User: Which surface of the bacterial endoribonuclease YoeB does this minibinder cover?

Target: MAVLFPPRDDPARLIVLDEQVLADLTYWIRTEPRTAMRIVQLIEHASRDPLQGIGKPEPLKHRGADYWSRRITQEHRLVYLVRSDRVVFIQARYHY

Starting binder: NKKKKKLKKLLSSEESDEEMFELIMEMREEYAGEEDGDEKEEILKQLLLQMNLFLYLFGNAGYEISEVEIEIVKREKNDSIEMVIRLKQ

The two are predicted to dock like this:
Amino acid sequence: MAVLFPPRDDPARLIVLDEQVLADLTYWIRTEPRTAMRIVQLIEHASRDPLQGIGKPEPLKHRGADYWSRRITQEHRLVYLVRSDRVVFIQARYHY
Amino acid sequence: NKKKKKLKKLLSSEESDEEMFELIMEMREEYAGEEDGDEKEEILKQLLLQMNLFLYLFGNAGYEISEVEIEIVKREKNDSIEMVIRLKQ
């Protein structure tokens, strides 16, 4: 039964937050808390299924293999690096 | 106890974003208001506040965390700090 349910049942990889993501989250908490909550949601989803899901995940081929982005808003992106055992979140502000 | 009461209210109900923001800013200001003048200690307090704010937000979203570690990562120019989180399965 549980095997038939959606991808949210997938085991999460380790979530690694770089200092820049912590600073970006502090910015969003101060300025637009709903956006901070969306970023938290995007982080959790990416940790379970890094290549598909909410936020229109796109590879960032010019940055290097295994770099991906998801949309926070039209102006802002969540950028992360996918590894076999973890997802490294690099940036949660600006468009790159 | 007032801060704990506010936190329970946020965790247990759908309060406005403005009330949640005010609670988070009160916690941040409490850390920043210490009389210690050591610049390095102040930087560390700000990082701890940022990490605590993330943990509160993550819990508010309903995600359970089983482990949190802080790692110092050596870089070519400057060392950086990474927060490593394991979600409960």

Reply: It covers an exposed strand, Leu14 to Asp18, and the neighboring helices, where hydrophobic residues lie among charged ones. The binder pairs its second strand with the target's and lays its third helix alongside. Every structure here, and every gain, loss or tie in affinity, is computed rather than measured.

User: What does Y63D do? The binder's loop residue Tyr63 rests against target Glu44.

Reply: Predicted affinity decreases sharply, and no reliable pose emerges. Aspartate would put a negative charge near Glu44, a plausible source of repulsion, but losing the tyrosine may itself be enough.

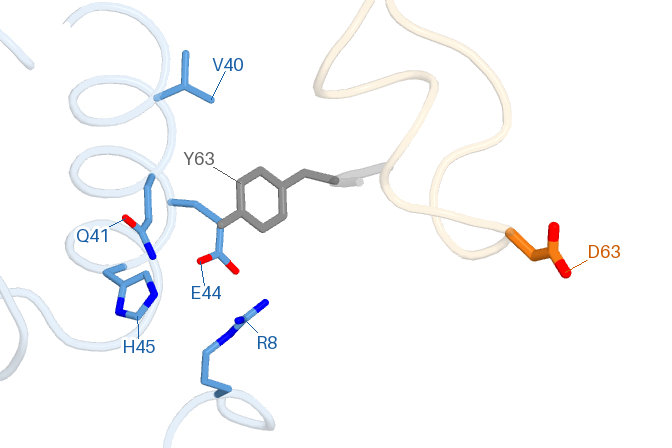
Y63D overlaid on the earlier pose near target Glu44, with the old side chain gray, the new orange and target residues blue. Here and below, any dashes link polar atoms that lie close in one sampled model; the discussion ignores those that don't recur across predictions.

User: And R75L+Q89S? Binder Arg75 forms a salt bridge with target Asp18, while Gln89 has no lasting partner.

Reply: This candidate is expected to reduce affinity. Leu75 makes no lasting contact, and Ser89 only grazes target Arg48. The lost bridge may be responsible, though neither mutation appears alone.

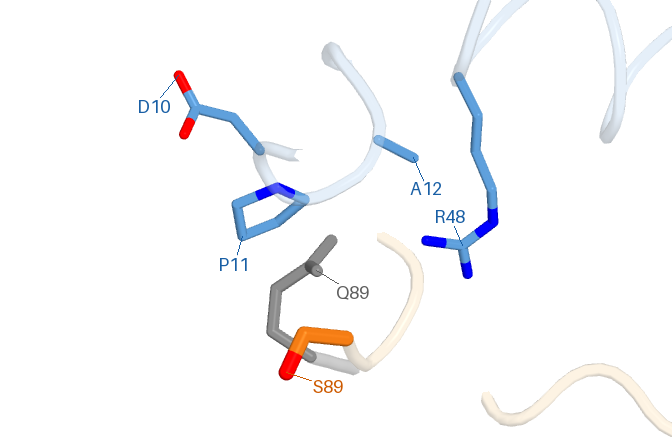
Q89S near target Pro11, Ala12 and Arg48.

User: What about F58M+R75V? It also replaces Arg75, along with binder Phe58, which lies on target Ile15 and Glu44.

Reply: Predicted affinity decreases. Val75 finds no partner, and Met58 merely brushes target Val40 and Glu44. Losing either the charge pair or the broad ring could account for it.

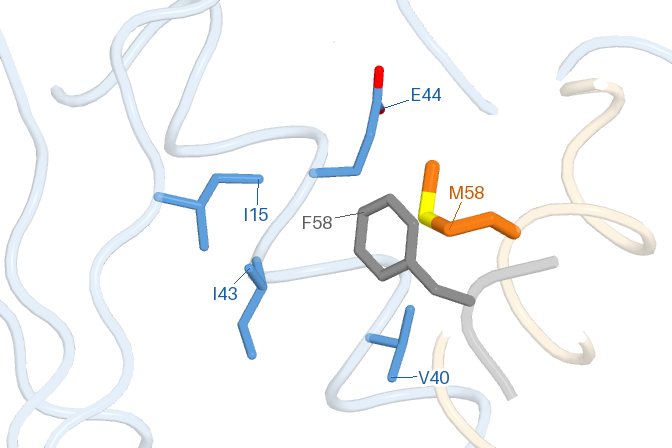
F58M among target Ile15, Val40, Ile43 and Glu44.

User: How does I85F+Q89V fare? Besides Gln89, it changes binder Ile85, which touches target Ile15 and hydrogen-bonds to its backbone.

Reply: It is expected to reduce affinity greatly, and its placement is uncertain. A ring might crowd the paired strands, but Val89 could also contribute.

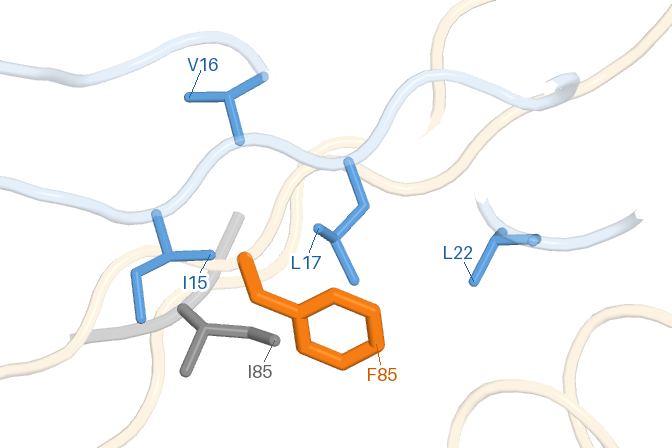
I85F overlaid on the earlier pose near target Ile15 and Leu17.

User: Take R75K+L87N. Alongside the Arg75 change, it replaces binder Leu87, which sits against target Ala12 and Ile15.

Reply: Predicted affinity decreases steeply, without a trustworthy pose. Lysine keeps the charge, so suspicion falls on polar asparagine facing a hydrophobic patch, although the effects cannot be separated.

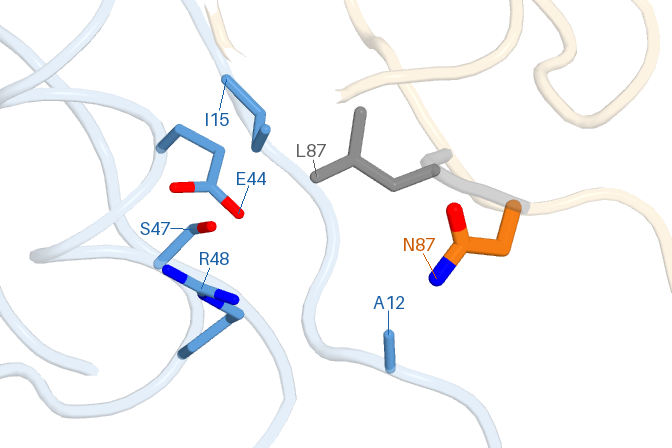
L87N near target Ala12 and Ile15.

User: What happens with E82T? Binder Glu82 leans on target Val16, close to the similarly charged Asp18.

Reply: Predicted affinity is essentially unchanged. Thr82 touches Asp18 without the repulsion, but binder Ile81 loses its backbone pairing with target Glu19, perhaps offsetting the relief. The starting design remains the incumbent.

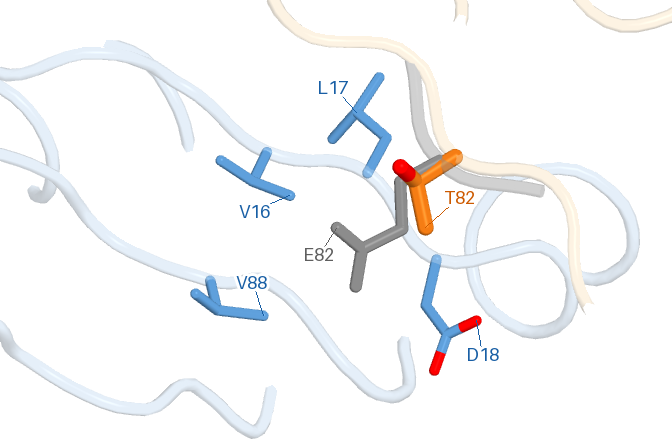
E82T beside target Val16 and Asp18.

User: And F21L+R86D? Binder Phe21 contacts target Pro33, and binder Arg86 contacts target Leu14.

Reply: The pair is expected to reduce affinity. Leu21 meets target Arg30 instead, Asp86 still touches Leu14, and binder Met20 leaves target Met37. These shifts reveal no clear cause.

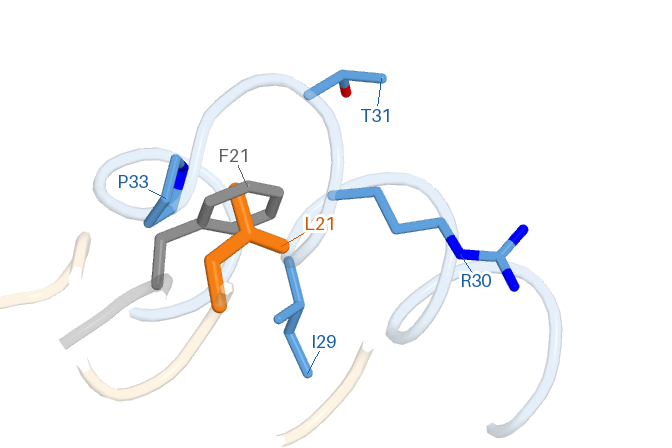
F21L near target Arg30 and Pro33.

User: What of D17V+Q50T? Binder Asp17 makes a salt bridge with target Arg34, and binder Gln50 rests on target Leu22.

Reply: Predicted affinity decreases, and the binder shifts. Val17 just skims target Pro33, while Thr50 makes no consistent contact. The missing charge and the shorter reach are both plausible causes.

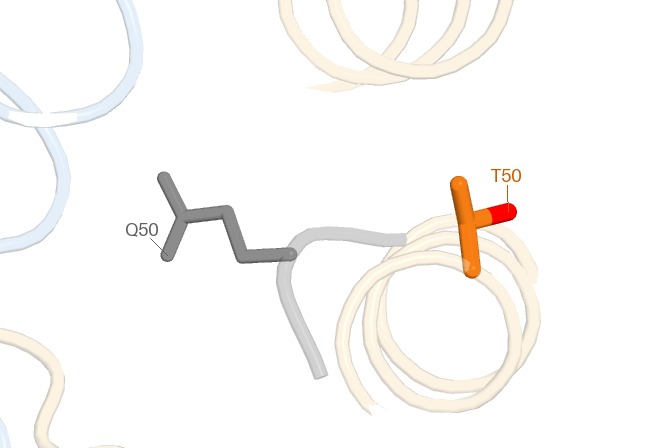
Q50T, with the old binder overlaid on the new pose.

User: How about Y63F, which removes the hydroxyl from the binder tyrosine against target Glu44?

Reply: A large decrease in affinity is predicted, with no dependable pose. Since aspartate fares similarly, this position may need both ring and hydroxyl, although no specific hydrogen bond is established.

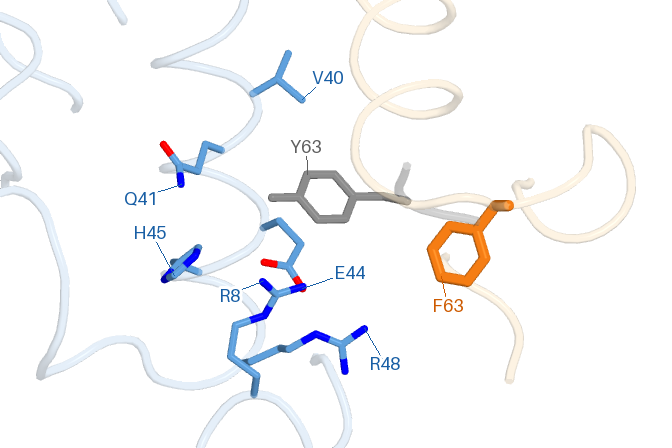
Y63F overlaid on the earlier pose near target Gln41 and Glu44.

User: What does I43K+E82R do? Binder Ile43 has no regular partner, and Glu82 sits by target Val16 and Asp18.

Reply: Predicted affinity increases greatly, making this the incumbent. Lys43 forms a salt bridge with target Glu19, and Arg82 lies along target Val16, Leu17 and Asp18. Binder Glu71 also pairs with target Arg86. Positive charges probably suit the acidic Asp18 and Glu19, though neither mutation can claim the gain alone.

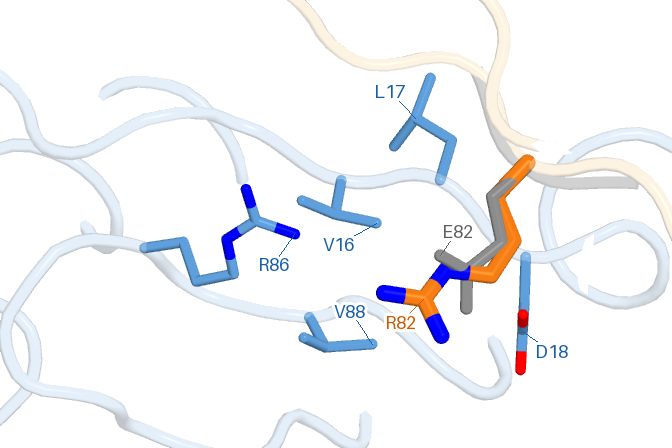
E82R near target Val16, Leu17 and Asp18.

User: From there, what about R86F+L87I? Binder Arg86 touches target Leu14, and Leu87 touches target Ala12 and Ile15.

Reply: This is expected to reduce affinity substantially. Phe86 keeps Leu14, while Ile87 keeps Ile15 but loses Ala12. Leucine's shape or arginine's charge may matter, but the contacts hardly explain so large a drop.

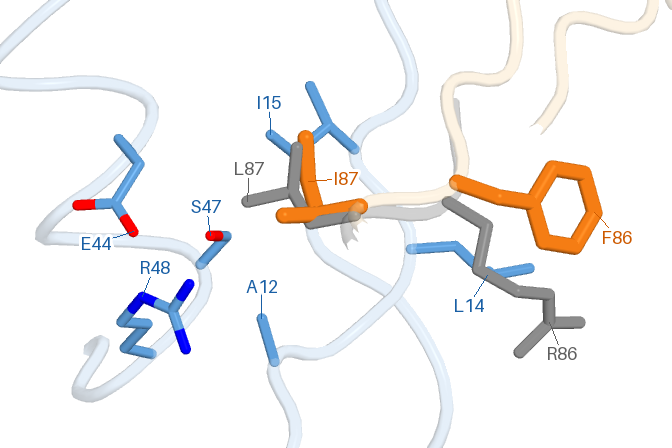
R86F+L87I near target Ala12, Leu14 and Ile15.

User: And F58N? In the incumbent, Phe58 spans target Ile15, Val40 and Glu44.

Reply: Predicted affinity decreases sharply. Asn58 makes only a glancing contact with Val40. As the methionine also suggests, this largely hydrophobic spot seems to need a broad ring to fill it.

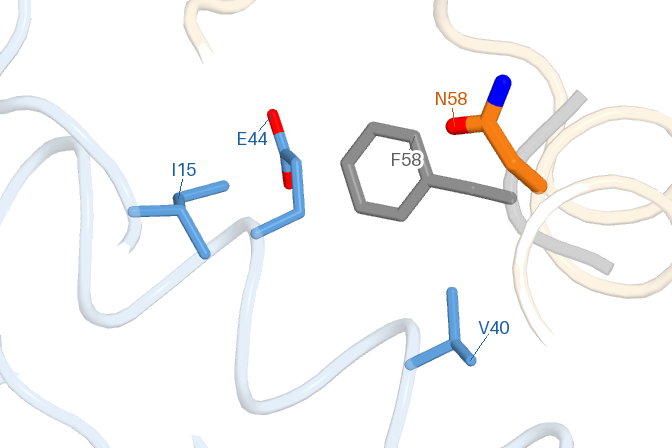
F58N facing target Ile15, Val40 and Glu44.

User: How does Q50I+I85Y do? Binder Gln50 touches target Leu22, and Ile85 pairs with the backbone of target Ile15.

Reply: It is expected to reduce affinity markedly. Ile50 reaches target Leu22 and Leu25, and Tyr85 keeps the pairing while touching Ile15 and Leu17. Yet the binder moves, and its third helix loses contacts. Like Phe85, the ring may be too bulky, though both appear only with other mutations.

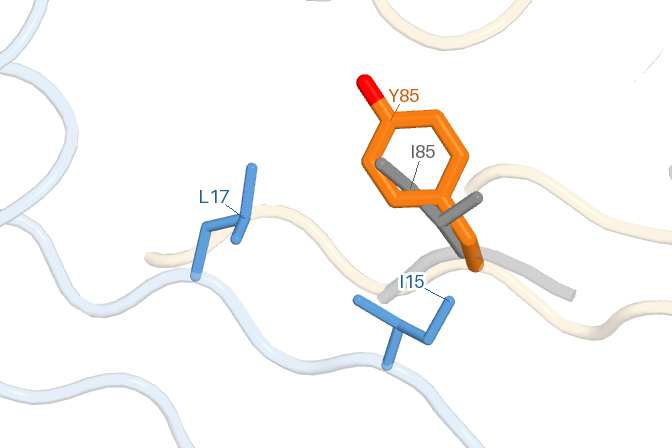
I85Y against target Ile15 and Leu17.

User: What about Q50E, at that same position beside target Leu22?

Reply: This mutation is expected to enhance affinity, and it joins the incumbent. Glu50 touches target Leu22 and Thr26, while binder Phe54 and Leu57 gain target Ile43 and Ala36, respectively. No new salt bridge appears, so the helix may simply seat better.

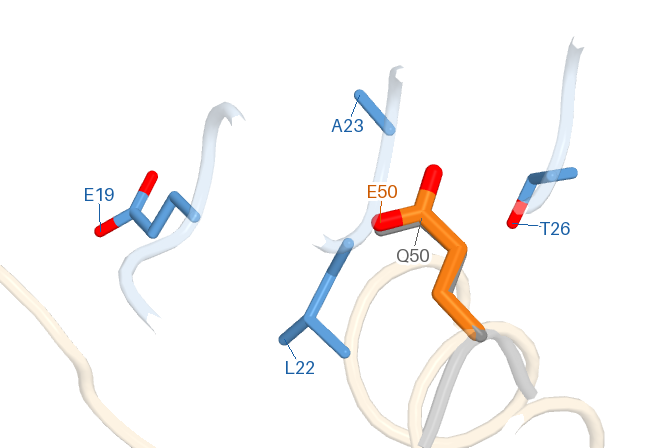
Q50E near target Leu22 and Thr26.

User: And Q89N? The binder's terminal Gln89 now rests on target Pro11.

Reply: Predicted affinity holds about level, so the incumbent stays. The shorter Asn89 scarcely reaches Pro11, suggesting that this contact contributes little.

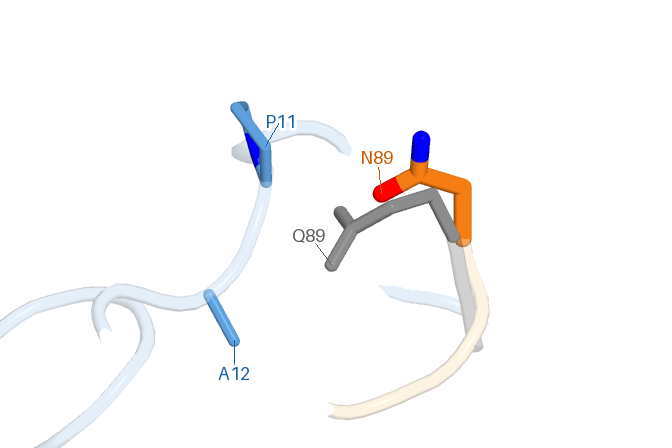
Q89N near target Pro11 and Ala12.

User: What comes of G59K+V84I? Binder Gly59 has no stable contact, and Val84 covers target Leu14 and Val16.

Reply: Little change in affinity is predicted, and neither mutation is kept. Lys59 finds no partner, while Ile84 preserves both contacts, as suits a similar branched side chain. Binder Glu71 loses its bridge to target Arg86 without evident cost.

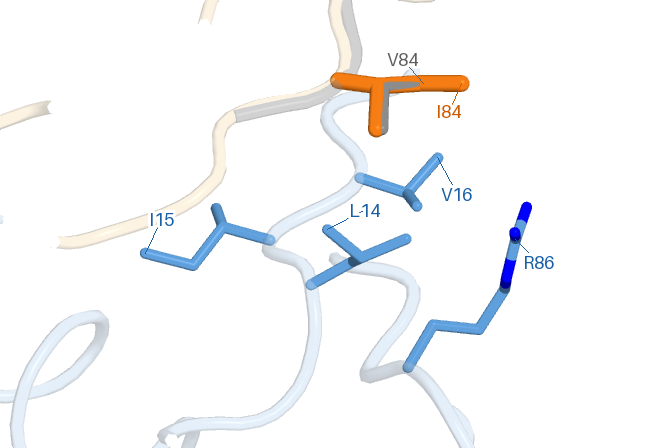
V84I beside target Leu14 and Val16.

User: How about K3E? Binder Lys3, in the first helix, makes no sustained contact with the target.

Reply: Predicted affinity decreases. Glu3 makes none either, but binder Lys43 loses its bridge to target Glu19. The effect is presumably indirect, and the contacts do not show how it arises.

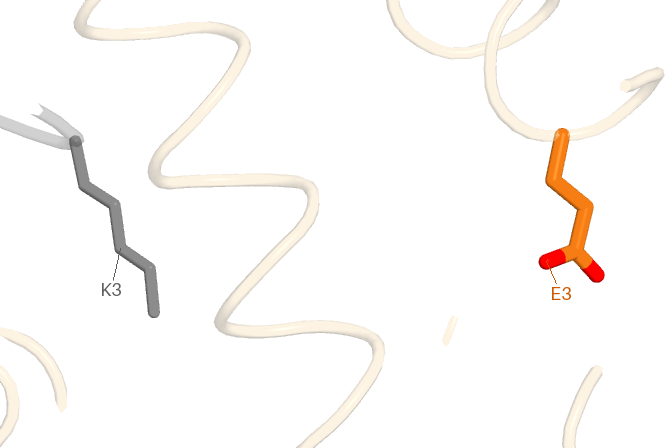
K3E, with the old binder overlaid on the new pose.

User: And S66E? Ser66, in the binder's first strand, also lacks a target partner.

Reply: Predicted affinity stays about the same. Glu66 remains clear of the target, which probably explains the tie, and is not carried forward.

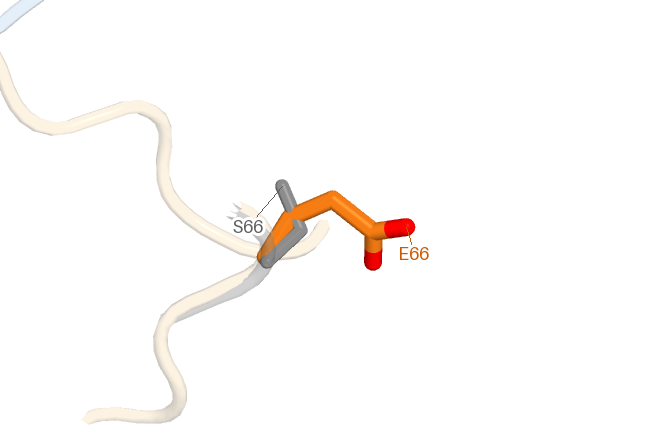
S66E, with no target residue close enough to draw.

User: Which design comes out best, and what does this target want?

Reply: The best carries I43K+E82R+Q50E, with a confidently modelled interface and much higher predicted affinity than the start.

Final binder: NKKKKKLKKLLSSEESDEEMFELIMEMREEYAGEEDGDEKEEKLKQLLLEMNLFLYLFGNAGYEISEVEIEIVKREKNDSIRMVIRLKQ

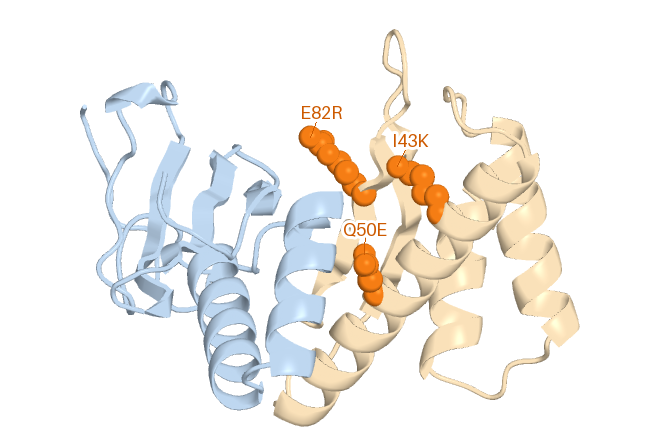
The final complex, with the target pale blue, the binder pale orange and the mutated side chains as orange spheres.

The predictions favor a binder strand whose Met83 and Ile85 pair with the backbone of target Leu17 and Ile15, with Leu87 covering target Ala12 and Ile15. Binder Phe54, Leu57 and Phe58 supply hydrophobic bulk against the target's strand and helices, and Tyr63 is best left as tyrosine. At the edge, they favor binder Lys43 and Arg82 together, forming salt bridges with target Glu19 and Asp18, and Glu50 beside target Leu22 and Thr26.

They disfavor a small polar residue at binder position 58 and a charge reversal at position 3. Less certainly, because those mutations come in pairs, they argue against rings at binder position 85 and against replacing Arg75, Arg86 or Leu87.